Client: The target is a DUF302 domain-containing protein from Hyphomicrobiales.

Target sequence: MTRALAMSLAALLLTSATALSQPLTTVESRFAVKETSDRLAAELEKRGIRIAARIDHAAAAKAVGLEMLATEVILFGNPRLGTPLMLAQPSVAIELPMKMLVWQDATGKVTIGYTPPSALKERHQITGQDEPLTAMAGALAGLAKAAGGQ

Starting minibinder sequence: DDEDEDEDEPNEPLLEEPEDDENGRLLLAAVEARGIDLRRDEWQFFEGDDEAMIIVFHPNPDGRESLFIVRVDKESGEIKESEVSEASYRLSSQ

Computed backbone of the complex, before any changes:
């Protein structure tokens, strides 16, 4: 009786653990968060890609007396790619413009992360539009590699 | 919005840091085979681990813009070309 109950609990815990996985595509950075974020901004500027916003979460936390490890988000986009998606499925507009997260974990590792465009297609049930989604995926992959020094 | 903000280094090559390798040559050949002049058209280049990609923003005579995507698989050298189905929108600020 006790052994059967423990096995059922272990199976439940294993299922719960898999549900906690992060859905981001990630690349490790060779640089600190600030430098990685600045490198990403420079890569965007070099390509003429407009930066909509830069968010420094650690600085915002500090402004209200809280501390967190370095965490920055850059919002950027190209309406030439985003507009076809929003015309096909208006709800995807909540996910745009594209964004890239740069953060440091407790071990000191710096990571660049983004939502893969295929996840946007699935979440919003977008039909078609493979061409702009492919362009977004290639852009995100190339920018993350360049920003991370990979 | 400045619509004339292509990568306007007129004598710059197709790739910002062009690799003189077979994949870079295949990508450039595919772009040139479409009759695209990268000194005139706006373009963006991205290099990932498995694939390199160029997006070309090509103005058409009717005032609309064609978006061509050319990709090369870095392992096989396979070229894939596609065009973004253009939603009607203005190319100039209004």
């Amino acid at each position: 009786m006790t052994r059967a109950l423990a096995m059922s609990l272990a199976a439940l815990l294993l299922t719960s653990a898999t549900a906690l996985s992060q859905p981001l595509t990630t690349v490790e950075s060779r640089f600190a968060v600030k430098e990685t974020s600045d490198r990403l901004a420079a890569e965007l500027e070099k390509r003429g890609i407009r930066i909509a916003a830069r968010i420094d979460h650690a600085a915002a936390a500090k402004a209200v007396g809280l501390e967190m490890l370095a965490t920055e988000v850059i919002l950027f986009g190209n309406p030439r790619l985003g507009t076809p998606l929003m015309l096909a499925q208006p709800s995807v507009a909540i996910e745009l413009p594209m964004k890239m997260l740069v953060w440091q974990d407790a071990t000191g590792k710096v990571t660049i992360g983004y939502t893969p465009p295929s996840a946007l297609k699935e979440r919003h049930q977008i039909t078609g539009q493979d061409e702009p989604l492919t362009a977004m995926a290639g852009a995100l992959a190339g920018l993350a590699k360049a920003a991370g020094g990979q | 919005d400045d619509e004339d903000e292509d990568e306007d280094e007129p004598n710059e090559p197709l790739l910002e840091e062009p690799e003189d390798d077979e994949n870079g040559r295949l990508l450039l050949a595919a772009v040139e085979a479409r009759g695209i002049d990268l000194r005139r058209d706006e373009w963006q280049f991205f290099e990932g681990d498995d694939e390199a990609m160029i997006i070309v923003f090509h103005p058409n005579p009717d005032g609309r813009e064609s978006l061509f995507i050319v990709r090369v698989d870095k392992e096989s050298g396979e070229i894939k070309e596609s065009e973004v189905s253009e939603a009607s929108y203005r190319l100039s600020s209004q």

Consultant: All structures and binding outcomes here are computed predictions, not laboratory measurements.

Client: What does the first step, P18A/E83S, do to the binder?

Consultant: It is predicted to bind better and becomes the reference, the design that further changes build on. Position 18, in helix 2, has no stable target contact, and position 83, in strand 4, only grazes target E131 before and after. Elsewhere, contacts shift: binder E17 gains a salt bridge to target R47, while binder D49 loses one to target K145. Removing a negative charge near E131 may help, but neither change can be credited alone.

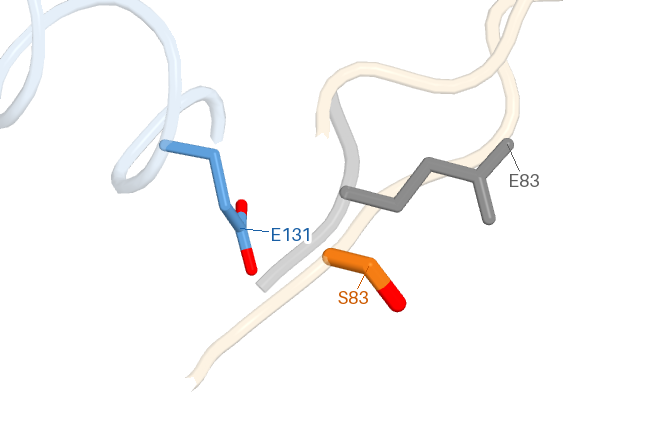
Binder change E83S beside target E131, with the old side chain gray, the new one orange and target residues blue. Throughout, dashed lines are the polar contacts of just the one model drawn; a bond that most other predictions lack is treated as absent in the text.

Client: What about L27A/I69V?

Consultant: Predicted binding is about the same, so the reference stays. Position 27, in helix 3, lies outside the interface. In strand 3, the smaller valine keeps isoleucine's packing on target E131 but gives up T134 and A135, apparently at little cost.

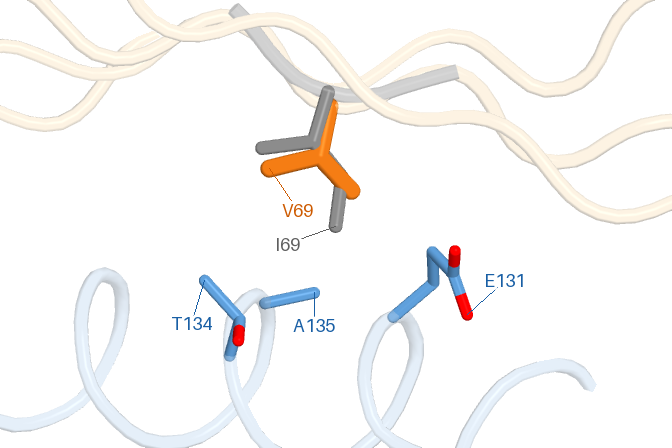
Binder change I69V with target E131, T134 and A135.

Client: How does P10I/Q44D fare?

Consultant: This design is predicted to bind better, and both changes carry forward into the new reference. Loop position 10 makes no lasting contact either way. In strand 1, Q44 hydrogen-bonds to the backbone of target R47, whereas D44 rests against that residue. Binder L14 also settles on R47, and binder D49 regains its bridge to target K145. An acid plausibly suits this basic patch, though its effect cannot be separated from that of replacing the proline.

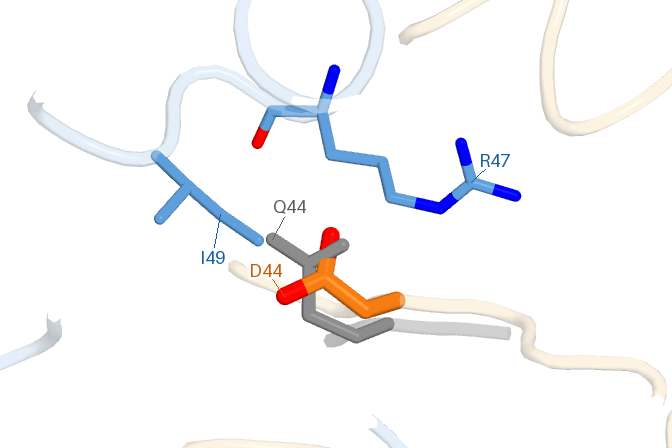
Binder change Q44D with target R47 and I49.

Client: And E17F/S82Q?

Consultant: That pair is predicted to bind worse and is dropped. Binder E17, in helix 2, forms salt bridges with target K46 and R47 despite the nearby target E43; phenylalanine finds no steady partner. In strand 4, position 82 goes from brushing target E131 to packing against T134. The lost charge pairing is the likelier cause.

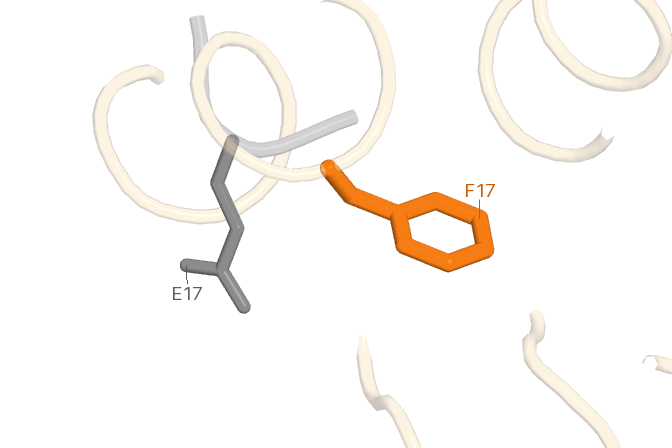
Binder change E17F, with the old binder overlaid on the new pose.

Client: What happens with E3I/E86L?

Consultant: The prediction is essentially unchanged, and neither is kept. Position 3, in helix 1, stays off the target. In helix 4, L86 reaches target R80, which the glutamate does not steadily touch, but the added packing brings no evident benefit.

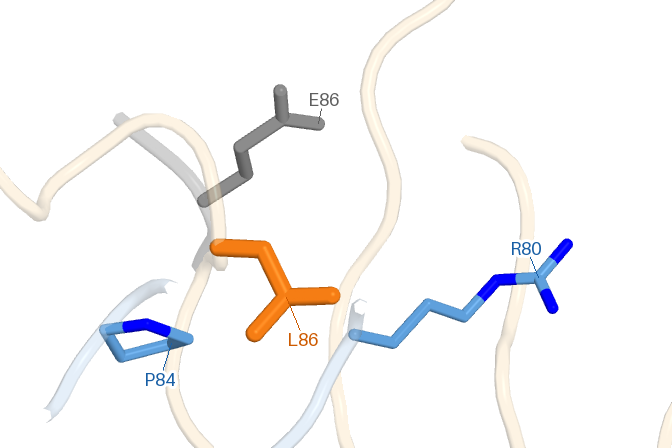
Binder change E86L with target R80 and P84.

Client: Suppose the step is M53T/E86L.

Consultant: Then the binder is predicted to bind far worse. Binder M53, in strand 2, lies against target A135 and G138, while the shorter threonine scarcely reaches G138. Binder L86 again meets target R80. Since E86L is tolerated in the previous step, suspicion falls on M53T: such small helix residues probably need a long side chain to cover them.

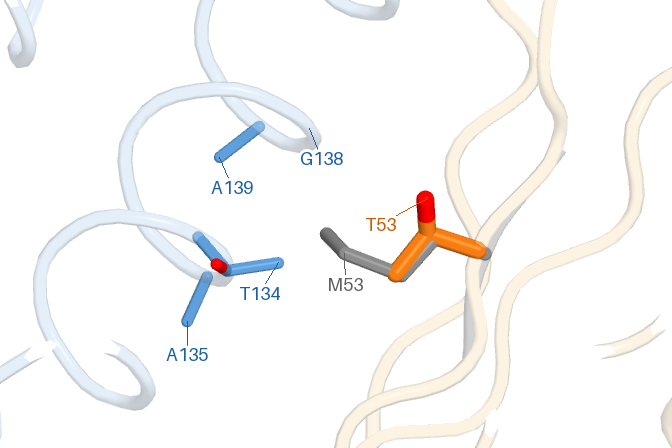
Binder change M53T with target T134, A135, G138 and A139.

Client: And the combination M53T/I69V?

Consultant: It is predicted to bind worse than the reference. This time binder V69 retains the packing on target E131, T134 and A135, while T53 again loses target A135 and only skims G138. That points to the methionine once more, although the contacts do not explain why this loss is milder.

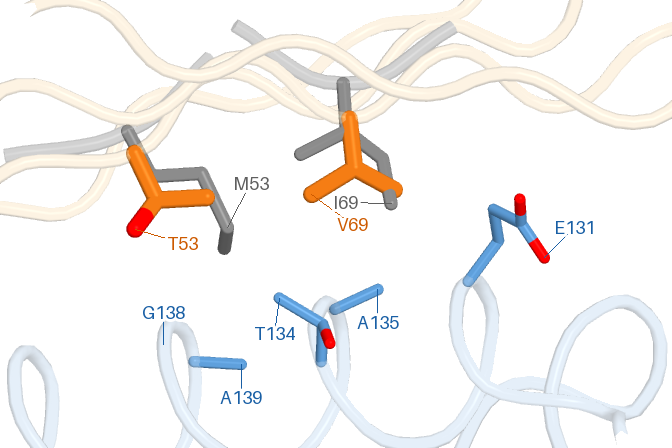
Binder changes M53T/I69V with target E131, T134, A135, G138 and A139.

Client: What comes of F46T/L67I?

Consultant: Predicted binding is much worse. Binder F46, in strand 1, spans target R47, I49, G138, A139 and L143. Threonine adds a hydrogen bond to the G138 backbone but packs against only G138 and A139. In strand 3, I67 keeps leucine's contact with target P132 and loses L81 and E131. Both changes reduce nonpolar coverage, so either could be responsible.

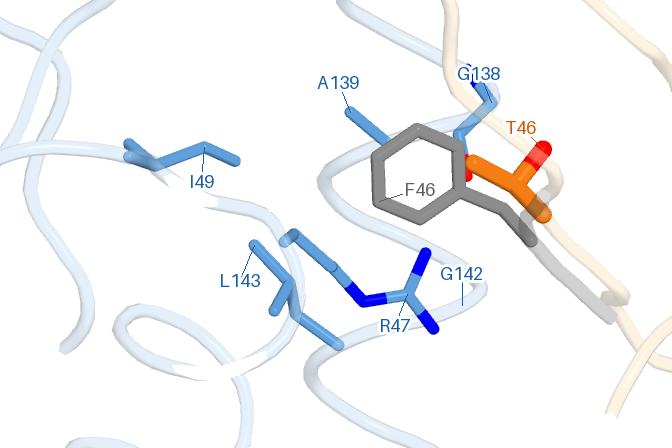
Binder change F46T with target R47, I49, G138, A139, G142 and L143.

Client: How about E47Q/F57E?

Consultant: It is predicted to bind far worse, with no reliable placement on the target, so the new contacts are unknown. In the reference, binder E47 in strand 1 pairs with target K145, and binder F57 in strand 2 leans on target R80 and L81. Losing the charge, the aromatic packing or both could account for the result.

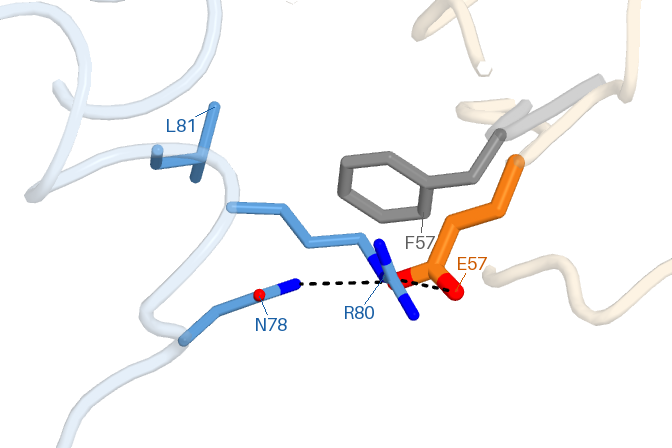
Binder change F57E with target N78, R80 and L81.

Client: What does N11W/L14W do?

Consultant: It gives much worse predicted binding. Binder N11, in a loop, hydrogen-bonds to the backbone of target K46, and tryptophan there holds no stable contact. In helix 2, W14 lies on target R47 as leucine does. Binder F46 also loses target I49, and binder D49 its salt bridge, so the bulky rings may disturb the wider fit.

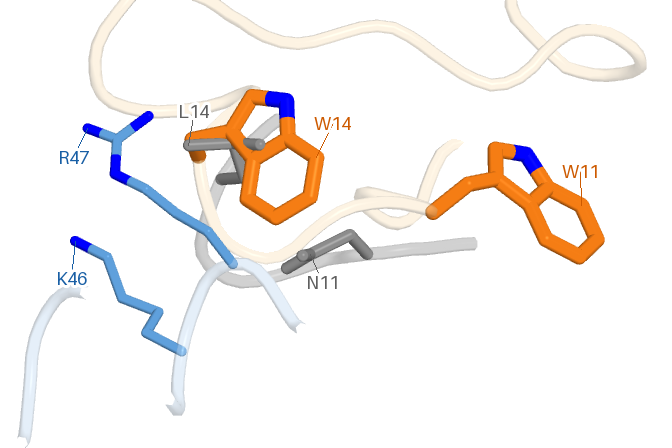
Binder changes N11W/L14W with target K46 and R47.

Client: And F45W/L67Q?

Consultant: Compared with the reference, it is predicted to bind far worse. Binder F45, in strand 1, makes a backbone hydrogen bond to target R47, which W45 hardly touches. Binder Q67 trades leucine's packing on target L81, E131 and P132 for a hydrogen bond to the R80 backbone. Together with L67I, this suggests that leucine's shape matters, though neither replacement is tested alone.

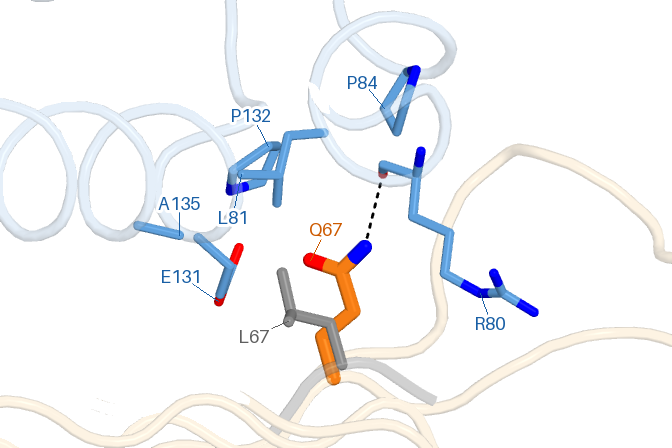
Binder change L67Q with target R80, L81, P84, E131, P132 and A135.

Client: Where does G48R/M53L lead?

Consultant: To a design predicted to bind much worse. Binder G48, in a loop, forms a backbone hydrogen bond to target K145; arginine instead sits against target A141. Binder L53 keeps target G138 but misses A135. Glycine's flexibility and methionine's reach may both count, and a positive charge is probably unwelcome near a lysine.

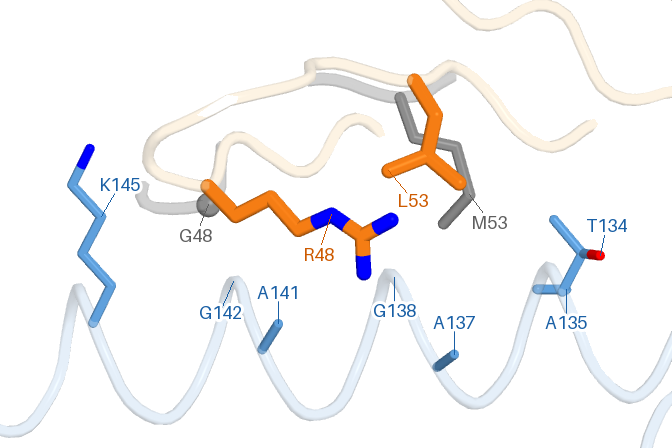
Binder changes G48R/M53L with target residues including A135, G138, A141 and K145.

Client: What is the result of M53T/S83T?

Consultant: Binding is predicted to be far worse, and the modelled pose is too uncertain to read. In the reference, binder M53 covers target A135 and G138, while binder S83 only brushes target E131. The result agrees with the other M53T steps, but S83T may contribute.

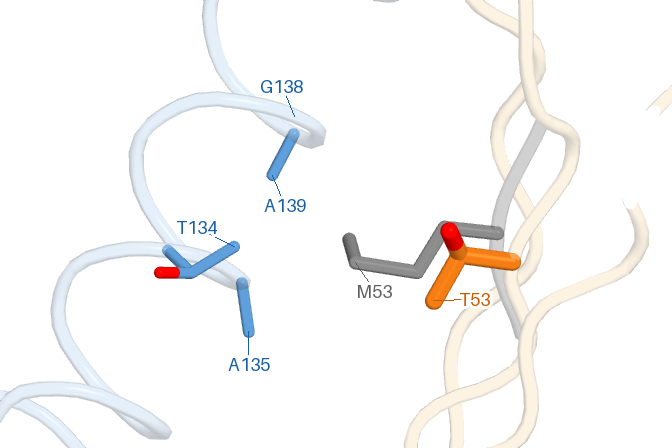
Binder change M53T beside target T134, A135, G138 and A139.

Client: And S82W/S83Y?

Consultant: This pair is predicted to bind much worse. Both strand 4 serines lie at the fringe of target E131. Binder W82 packs against target E131 and T134, Y83 finds no steady partner, and binder Y89 loses target P132. These contacts do not clearly explain so large a drop.

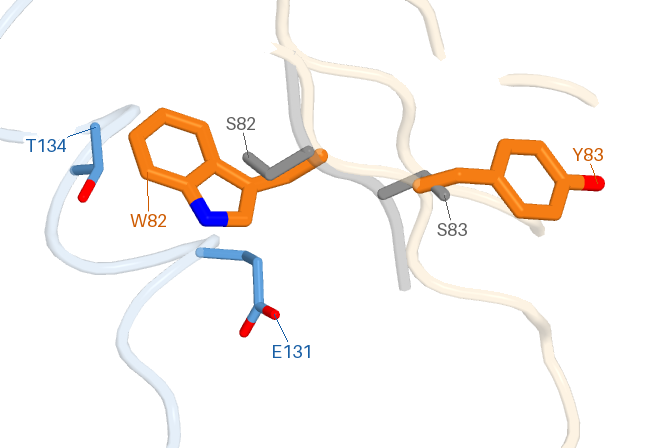
Binder changes S82W/S83Y with target E131 and T134.

Client: What follows from E17L/F46I?

Consultant: The design is predicted to bind far worse, and it has no dependable pose from which to read contacts. Leucine cannot form the salt bridges that binder E17 makes with target K46 and R47. Isoleucine at position 46 is still nonpolar, but it may be too small to stretch from target R47 and I49 across to L143 as the ring does. Either loss could explain the outcome.

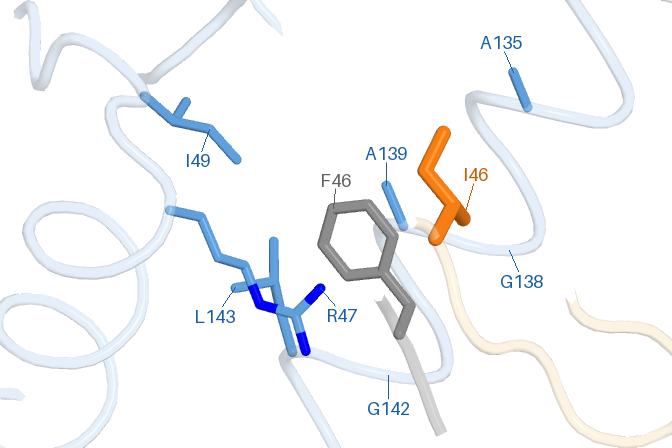
Binder change F46I with target residues including R47, I49, G138, A139 and L143.

Client: How does I55S/E65R compare?

Consultant: It is predicted to bind about as well, so the reference stands. In strand 2, serine loses isoleucine's contact with target A135. In strand 3, a salt bridge to target R80 gives way to R65 packing against it, like charge beside like. Compensation may come from binder E86, which now bridges to R80, and binder E42, which gains a hydrogen bond to target N78.

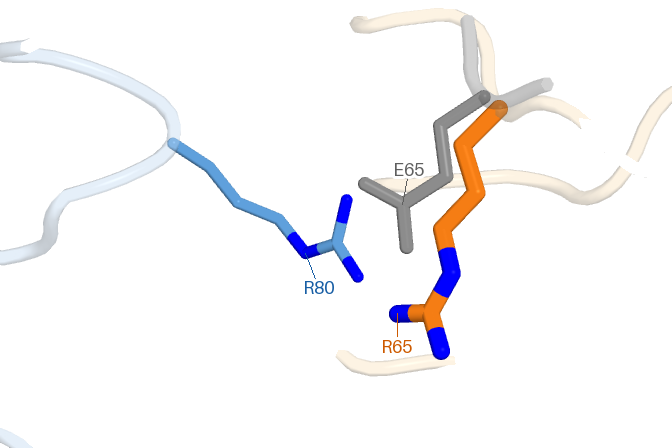
Binder change E65R with target R80.

Client: Which design is best overall?

Consultant: The one carrying P10I/P18A/Q44D/E83S. It is predicted to bind far better than the starting design, and its interface is modelled with confidence.

Final sequence: DDEDEDEDEINEPLLEEAEDDENGRLLLAAVEARGIDLRRDEWDFFEGDDEAMIIVFHPNPDGRESLFIVRVDKESGEIKESSVSEASYRLSSQ

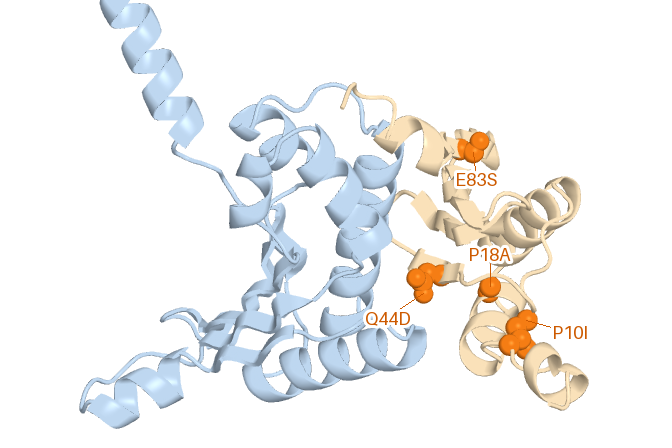
The whole final complex, with the target pale blue, the binder pale orange and the side chains of P10I/P18A/Q44D/E83S as orange spheres.

Client: So what does this target want from a binder?

Consultant: The predictions favor a nonpolar center on the binder's strands: an aromatic F46 across target I49, A139 and L143, a long, flexible M53 over target A135 and G138, and F57 and L67 against target L81. Around it they favor acids facing the target's basic residues, with binder E17 and D44 near target R47, and binder E47 and D49 near target K145. Binder N11, F45 and G48 add hydrogen bonds, and small serines seem to suit positions 82 and 83.

They disfavor shortening or branching the side chain at binder position 53, and probably also smaller or polar replacements at 46, 57 and 67, removing the charge at 17, arginine at 48, and bulkier rings at the rim. Positions 55, 65, 69 and 86 appear more forgiving. Because the changes all come in pairs, each of these preferences is an inference, with the case for M53 the best supported.